Mutating a nanobody against a CRISPR-associated protein from Anaerobranca

The starting design was a 124-residue nanobody, modelled against an Anaerobranca CRISPR-associated protein, or possibly one domain of it.

Target: MKGLVILSHKLTDEQVEELQIRFNVKEILYLPDELQRIWSNIDPLGELPIEKLQKILDWIEGEKGEEIVVIAQGDFGATCYIVDYCFKKGYKALYATSKRQVKEEIVNGEVITTRVFKHVNFRLYRSWEVKN

Starting nanobody: QVQLVESVGGLVQPGDSLRLSCAASGPNVDNYVLAWFRQVPGKEREFVSHINKDGKPYYADSVEGRFTISRDSAKRTVYLQMNTLAPEDTAAYYCAAFNIEYRRSRGINFEESWGQGTLVTVSS

The predicted pose of the binder on its target:
């Protein structure tokens, strides 16, 4: 299985290990630099830049093997666009979940409380049937 | 290239405990992630537990709270302490080692090595 990574940052060692060990991923590919700039800099003004996002879809088609999984997180609208494409093509798509933790440390004899986010696992995006 | 040798498994009764060990040898093995998998005949090999180079353990839901993974860097050995064994734990247990071996331009390739496996039978 080939993992195609569409994120604004590199995977952590823990995340790479999970993809390898739990999802049987044998190779991970990040976006080329031009496409990474597109993904990391989705313009908040105007409409979703579908023409630029098409270049990312073209990349997915050019890199796919017999079996792929797409790891996609970023701008909510752009992410929905990629995930919808994956659903229509029958590709698996994943996102990382995290847990907020409160960390207390002693610095200069004082307790300092901070919030940190720890990776938990990857989860499949799903197209859910919602009944009204 | 990393080589892995599991201890002899065993036949035990429900509720019993058993400790497996796996000796790892080869270059740079201390930086590998070490893991246990198991396989019931006719089923796919399934994840049991892994432990990273810093000693942080991870477990499948089906074994968490009953099994404990640990590693001894001096002996280059990974252990699986299996407590409260049940018939559904009957399987061939495999030791595995994982490393990030190769990076292409914007990518990662993996190295993995497997032991020969050892049978654990939990009979009623």

Numbering is sequential along each chain rather than by an antibody scheme. The nanobody's Phe37, Phe47, His50 and Phe98 gathered around Ile21 on a target helix, while Lys56 and Tyr58 in CDR2 met target Glu14. CDR3 ran alongside a target strand, with Arg106 and Ile108 making backbone hydrogen bonds to target Tyr30 and Ile28, and Phe110 lying between strand and helix.

All structures and outcomes here were computed, and none was measured experimentally. Each variant was built on the best design so far, called the baseline.

1. The p.Tyr58Leu mutant was predicted to bind much less avidly than the baseline. Tyr58 had rested against target Glu14 and hydrogen-bonded to it, whereas the mutant could not be placed reliably on the target. Leucine has neither the hydroxyl nor the broad ring, so either loss may have mattered. Tyrosine stayed.

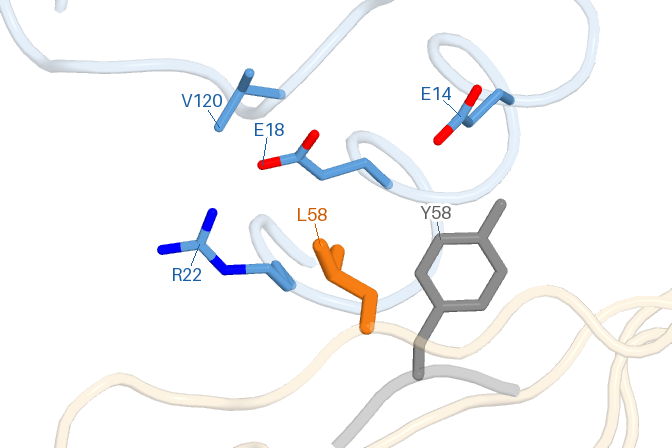
The p.Tyr58Leu site near target Glu14, Glu18 and Arg22, with the old side chain in gray, the new one in orange and target residues in blue. Each close-up shows one of several predicted models, with close polar atoms joined by dashes; some don't hold up in repeat predictions, and the text doesn't count them.

2. With p.Lys56Ser, predicted binding was enhanced. The salt bridge to target Glu14 disappeared, and serine made no lasting contact. Elsewhere, the binder's Asn52 gained a hydrogen bond to target Glu17, and Asn99 and Ser105 gained backbone hydrogen bonds to target Gln20 and Lys10. Binder Tyr58 and Ile100 lost packing against target Glu14 and Val16. Giving up the salt bridge may have let the nanobody settle better overall. This became the baseline.

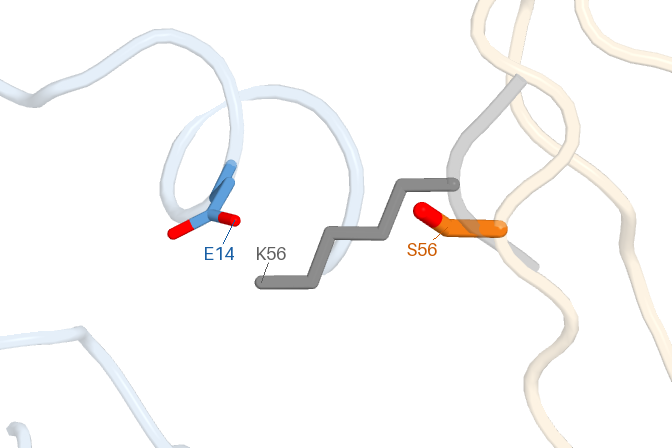
The p.Lys56Ser mutation beside target Glu14.

3. Compared with the baseline, the binder carrying p.His50Ser/p.Asn109Ile showed a large loss of predicted affinity. No dependable binding arrangement emerged. His50 had leaned on target Ile21, while Asn109 only grazed target Lys26 and Glu27. Removing the histidine ring seemed the likelier cause, but the mutations were not separated. Both were dropped.

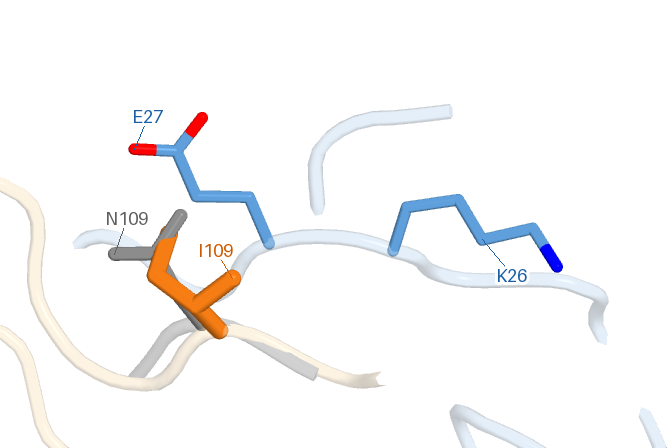
The p.Asn109Ile mutation with target Lys26 and Glu27.

4. For p.Asn31Asp/p.Gly107Thr, the computed verdict was an improved binder. Position 31 in CDR1 stayed clear of the target, and position 107 only brushed the target strand before and after, so contacts did not explain the gain. Threonine favors extended backbones and might have steadied CDR3, though the aspartate could also have contributed. Both were carried forward.

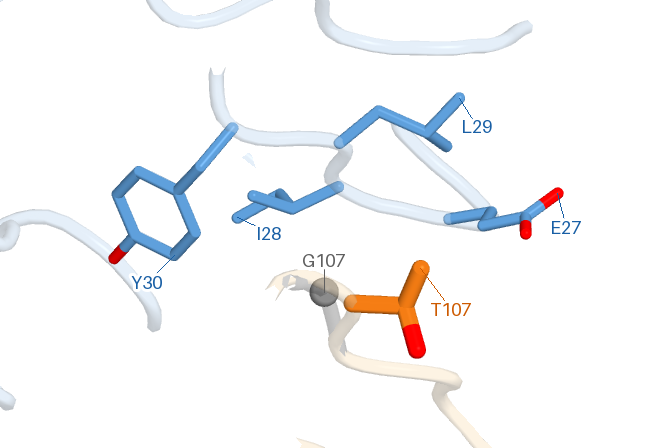
The p.Gly107Thr mutation alongside target Glu27, Ile28, Leu29 and Tyr30.

5. The model indicated that p.His50Phe/p.Phe98Val/p.Phe110Val weakened the interface. Phe50 reached target Glu18 and Arg22 as well as Ile21, but Val98 lost target Gln20, and Val110 retained only Gln20 from the broad patch phenylalanine had covered. The nanobody shifted, pulling its Val33 and Phe37 off target Ile21. Its Asp54 gained a salt bridge to target Lys118 but also approached the like-charged Glu14. The valines probably filled too little space, and the baseline stood.

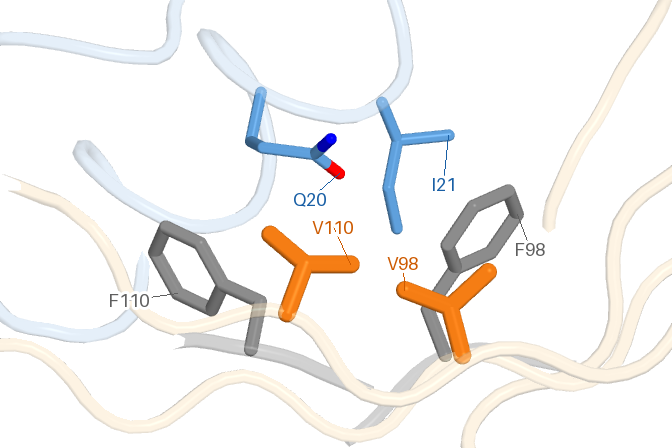
The p.Phe98Val/p.Phe110Val mutations near target Gln20 and Ile21, with the old binder overlaid on the new pose.

6. The p.Arg106Gln/p.Ile108Leu mutant was expected to bind far less avidly than the baseline. Its placement on the target was uncertain. Both original residues had paired with the target backbone, with Arg106 also touching target Leu31 and Pro32, and Ile108 target Val16 and Ile28. Leucine lacks isoleucine's strand-favoring beta branch, a possible explanation that this pair could not establish. Neither was kept.

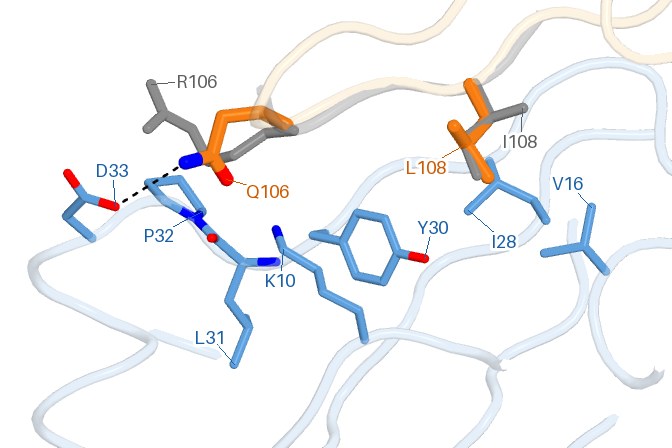
The p.Arg106Gln/p.Ile108Leu mutations with target Val16, Ile28, Tyr30, Leu31 and Pro32.

7. With p.Thr107Ser/p.Phe110Leu, predicted binding was roughly preserved. Serine skimmed the target strand much as threonine had. Leu110 kept the backbone hydrogen bond to target Lys26 and most of the packing, although both it and the binder's Ile108 lost target Val16. Leucine was apparently large enough here, but with no gain the baseline remained.

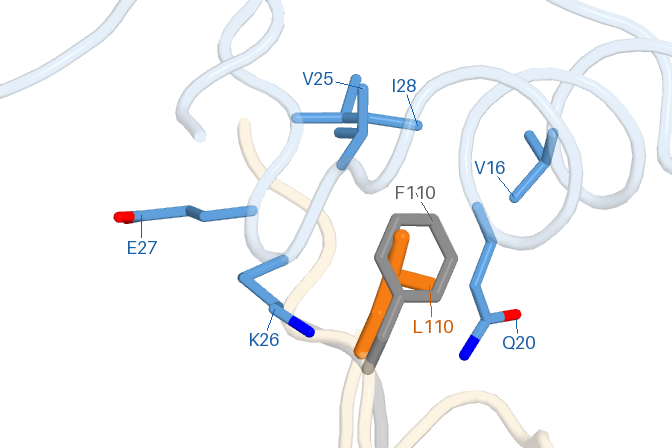
The p.Phe110Leu mutation among target Val16, Gln20, Val25, Lys26 and Ile28.

8. Relative to the baseline, p.His50Ile/p.Arg106Thr brought a steep fall in computed affinity. The model found no convincing complex. The pair altered two separate contact sites, His50 against target Ile21 and Arg106 against target Tyr30, Leu31 and Pro32. Either short, branched replacement could have fitted poorly, and both were discarded.

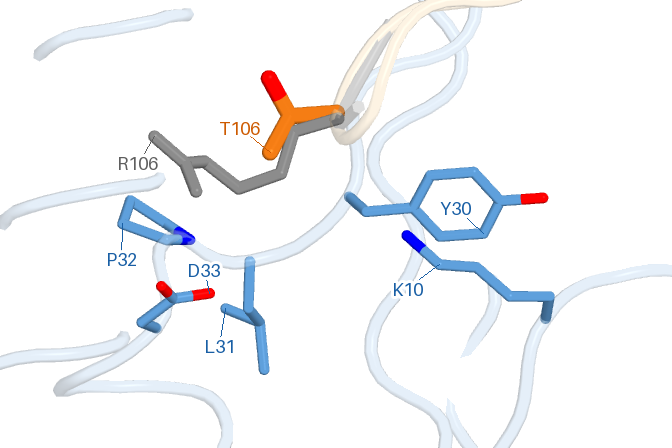
The p.Arg106Thr mutation near target Tyr30, Leu31 and Pro32.

9. The p.Asn52Ala/p.Arg106Tyr variant was predicted to be a roughly equivalent binder. Alanine gave up the hydrogen bond to target Glu17. Tyr106 kept the backbone bond to target Tyr30 and the contact with Pro32, and traded Leu31 for packing and a hydrogen bond with Asp33. Arginine was thus replaceable in this setting, although a gain at one site might have hidden a loss at the other. The baseline was unchanged.

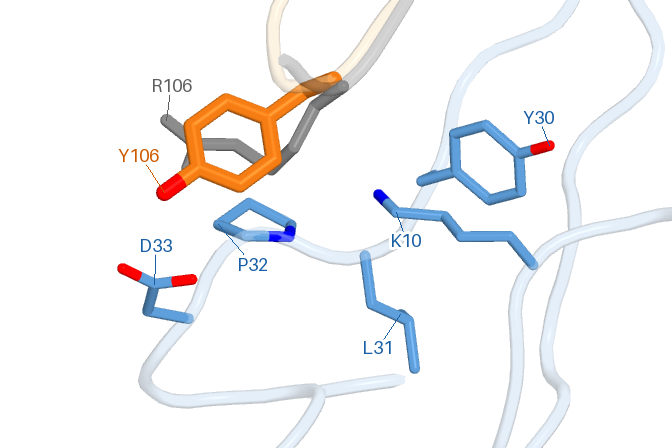
The p.Arg106Tyr mutation with target Tyr30, Leu31, Pro32 and Asp33.

10. According to the model, p.Asn99Leu/p.Ile108Arg/p.Asn109Arg severely weakened the interface. No trustworthy pose was obtained. Asn99 had made a backbone hydrogen bond to target Gln20, and Asn109 had lain against target Glu27. The chief suspect was Arg108, which put a charge where isoleucine had met the hydrophobic target residues Val16 and Ile28. All three were dropped.

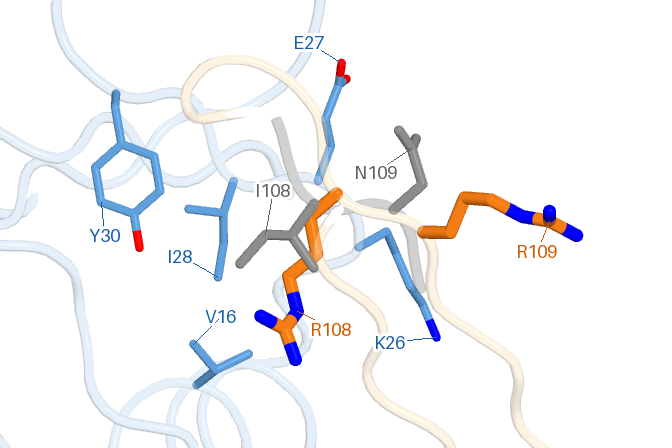
The p.Ile108Arg/p.Asn109Arg mutations near target Val16, Glu27 and Ile28.

11. The p.Val33Thr/p.Gly55Leu mutant was predicted to bind more avidly than the baseline. Threonine, similar in shape to valine, kept the packing against target Glu17 and Ile21 and added a hydrogen bond to Glu17, while the binder's Asn52 lost its own. Binder Tyr58 gained packing and a hydrogen bond with target Arg22. A hydroxyl plausibly suited this partly charged spot, though Leu55, which made no persistent contact, may have acted indirectly. Both entered the baseline.

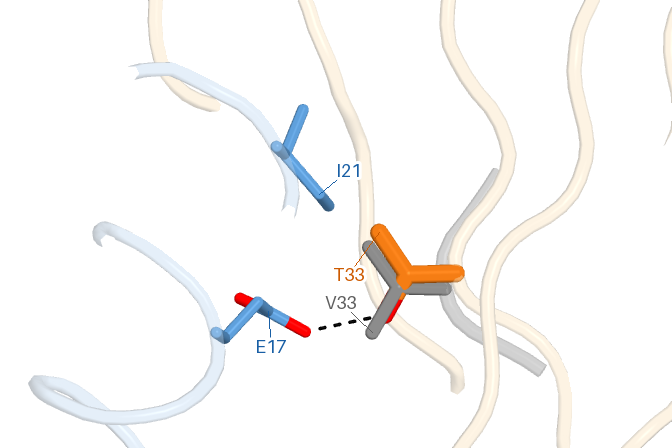
The p.Val33Thr mutation beside target Glu17 and Ile21.

12. With p.Asn99Gly, computed binding stayed about the same. Glycine still hydrogen-bonded to target Gln20 through the backbone, suggesting that the asparagine side chain had contributed little. The binder's Tyr58 lost its hydrogen bond to target Arg22 without evident cost. The mutation was not adopted from this variant.

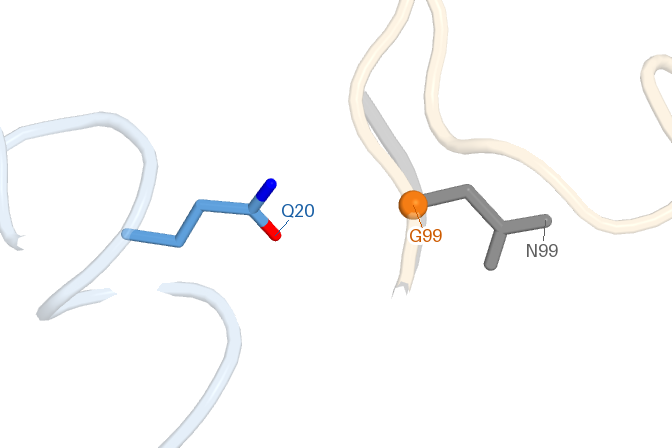
The p.Asn99Gly mutation next to target Gln20.

13. Against the baseline, the binder carrying p.Asn99His/p.Arg106Phe showed a large drop in predicted affinity. His99 lost the bond to target Gln20 and hardly reached it. Phe106 retained backbone pairing with target Tyr30 but lost arginine's additional bond there and its contacts with Leu31 and Pro32. The binder's Phe110 also lost its backbone bond to target Lys26, while gaining contact with Glu27. CDR3 seemed to have loosened at several points, and neither mutation was kept.

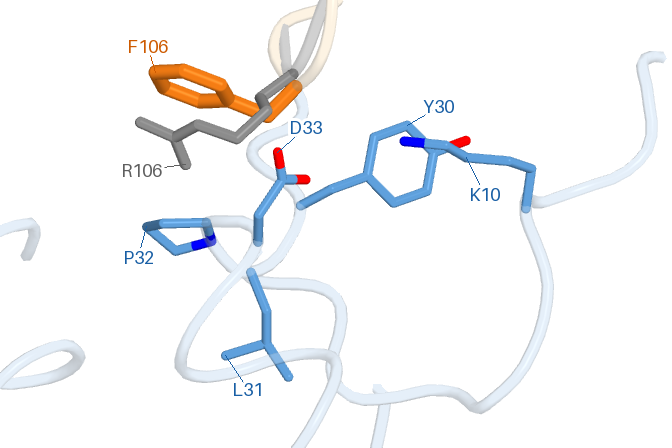
The p.Arg106Phe mutation near target Tyr30, Leu31 and Pro32.

14. For p.Thr33Ile/p.Phe98Asn, the computed verdict was a badly impaired binder. It could not be positioned with confidence. Isoleucine removed the hydroxyl that had bonded to target Glu17, and asparagine replaced the ring against target Gln20 and Ile21 with a small polar group. Each plausibly mismatched its surroundings, so the blame could not be divided. The baseline stood.

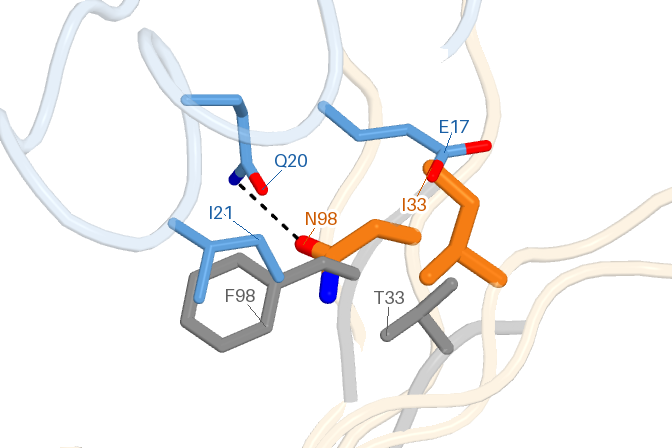
The p.Thr33Ile/p.Phe98Asn mutations with target Glu17, Gln20 and Ile21.

15. In the model, p.Asn99Gly/p.Arg104Thr/p.Asn109Lys strengthened the interface. Gly99 kept the backbone bond to target Gln20, and position 104 remained out of steady contact. Lys109 lay against target Glu27 as asparagine had, offering a complementary charge without forming a salt bridge. Binder Thr107 gained packing against Glu27, while binder Arg106 lost target Leu31. Since Gly99 alone had been neutral, the gain probably involved one or both of the other mutations. All three were carried forward.

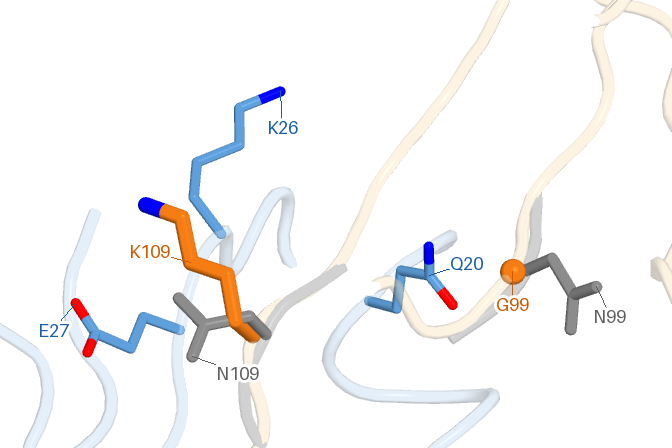
The p.Asn99Gly/p.Asn109Lys mutations near target Gln20, Lys26 and Glu27.

16. The p.Ser105Pro/p.Lys109Arg/p.Phe110Leu mutant was expected to bind much less avidly than the baseline. Locally little suffered: Pro105 kept the backbone bond to target Lys10, Arg109 formed a salt bridge with target Glu27, and Leu110 retained phenylalanine's partners. However, framework Phe37 and Phe47 both lost target Ile21, and Phe47 also lost Arg22. The altered CDR3 may have eased the framework off the helix. The variant was rejected.

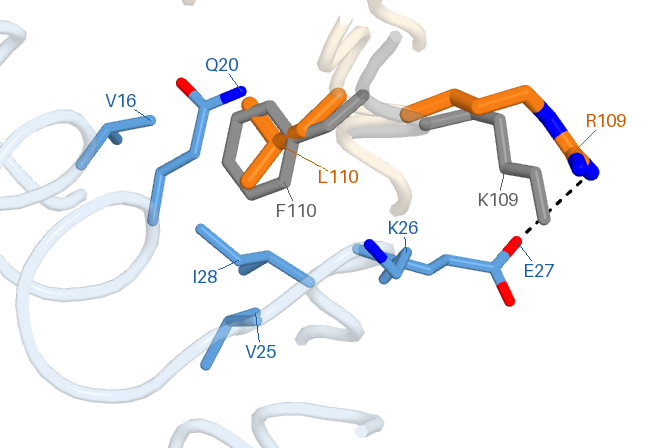
The p.Lys109Arg/p.Phe110Leu mutations with target Val16, Gln20, Lys26, Glu27 and Ile28.

17. With p.Arg106Pro/p.Phe110Gly, predicted binding was greatly diminished. Both positions kept their backbone pairing, but glycine lost all of phenylalanine's packing. Proline touched target Leu29 and Tyr30 instead of Pro32 and lost the extra bond to Tyr30. Binder His50 lost target Glu17 and Arg22, and binder Ser105 lost target Lys10. Scattered new contacts apparently could not compensate, so the baseline was retained.

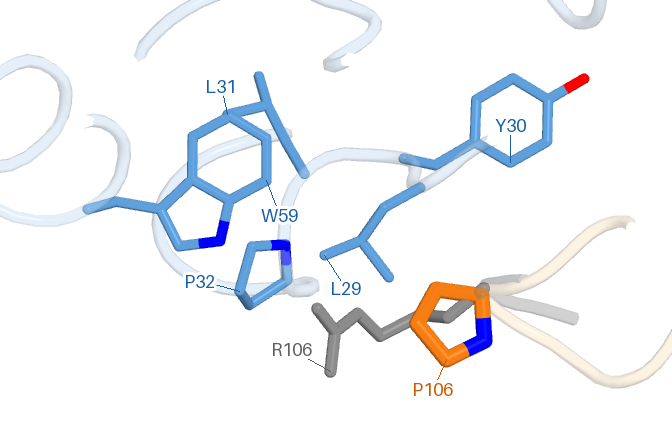
The p.Arg106Pro mutation near target Leu29, Tyr30 and Pro32.

18. Compared with the baseline, p.Arg106Glu/p.Ile108Thr/p.Phe110Leu gave a large loss of modelled affinity. Backbone pairing survived at all three positions, but Thr108 no longer packed against target Val16 or Ile28, Leu110 also lost Ile28, and Glu106 lost the extra bond to target Tyr30. Binder Thr33, Phe47 and His50 each lost a contact with the target helix. A new salt bridge from binder Lys109 to target Glu27 seemingly could not offset the thinner hydrophobic cover. None was kept.

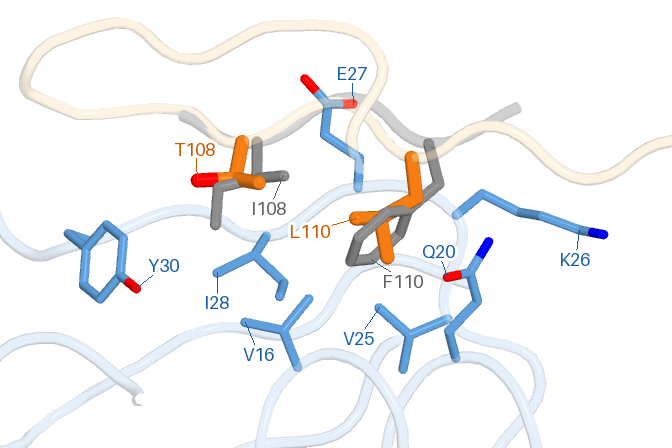
The p.Ile108Thr/p.Phe110Leu mutations among target Val16, Gln20, Val25 and Ile28.

The best design was variant 15, carrying p.Asn31Asp/p.Val33Thr/p.Gly55Leu/p.Lys56Ser/p.Asn99Gly/p.Arg104Thr/p.Gly107Thr/p.Asn109Lys. It was predicted to bind far better than the starting design, with a confidently modelled interface.

Final nanobody: QVQLVESVGGLVQPGDSLRLSCAASGPNVDDYTLAWFRQVPGKEREFVSHINKDLSPYYADSVEGRFTISRDSAKRTVYLQMNTLAPEDTAAYYCAAFGIEYRTSRTIKFEESWGQGTLVTVSS

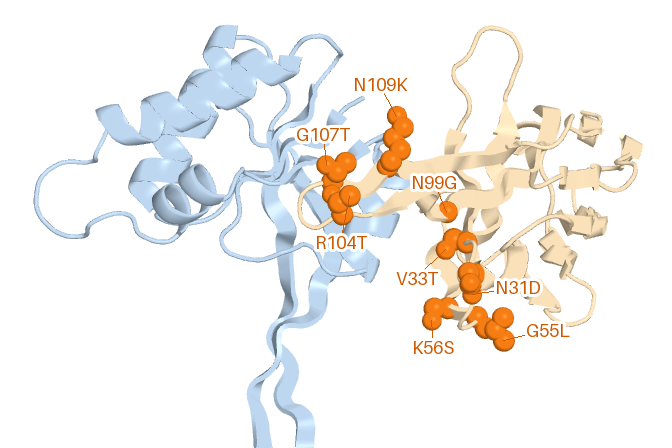
The whole final complex, with the target in pale blue, the binder in pale orange and side chains differing from the start as orange spheres.

The predictions favored a binder that held both the target helix and its neighboring strand. On the helix, target Ile21 was enclosed by the rings of binder Phe37, Phe47, His50 and Phe98. Polar partners suited the charged rim, with binder Thr33 meeting target Glu17, and binder His50 and Tyr58 meeting target Arg22. Serine was preferred to lysine at binder position 56, despite the lost salt bridge.

Along the strand, the predictions favored backbone pairing from binder positions 106, 108 and 110 to target Tyr30, Ile28 and Lys26, together with hydrophobic bulk over target Val16 and Ile28. Isoleucine at 108 and phenylalanine at 110 supplied that bulk, with leucine at 110 tolerated in only one combination. Binder position 106 accommodated arginine or tyrosine, position 99 needed no side chain, and Lys109 and Glu112 complemented target Glu27 and Lys26.

The changes to avoid, as predicted, were leucine at binder position 58, replacement of His50 or Ile108, and small side chains at 98 or 110, though only the first was tested alone. Variants that gained a salt bridge while losing packing around target Ile21 consistently fared worse.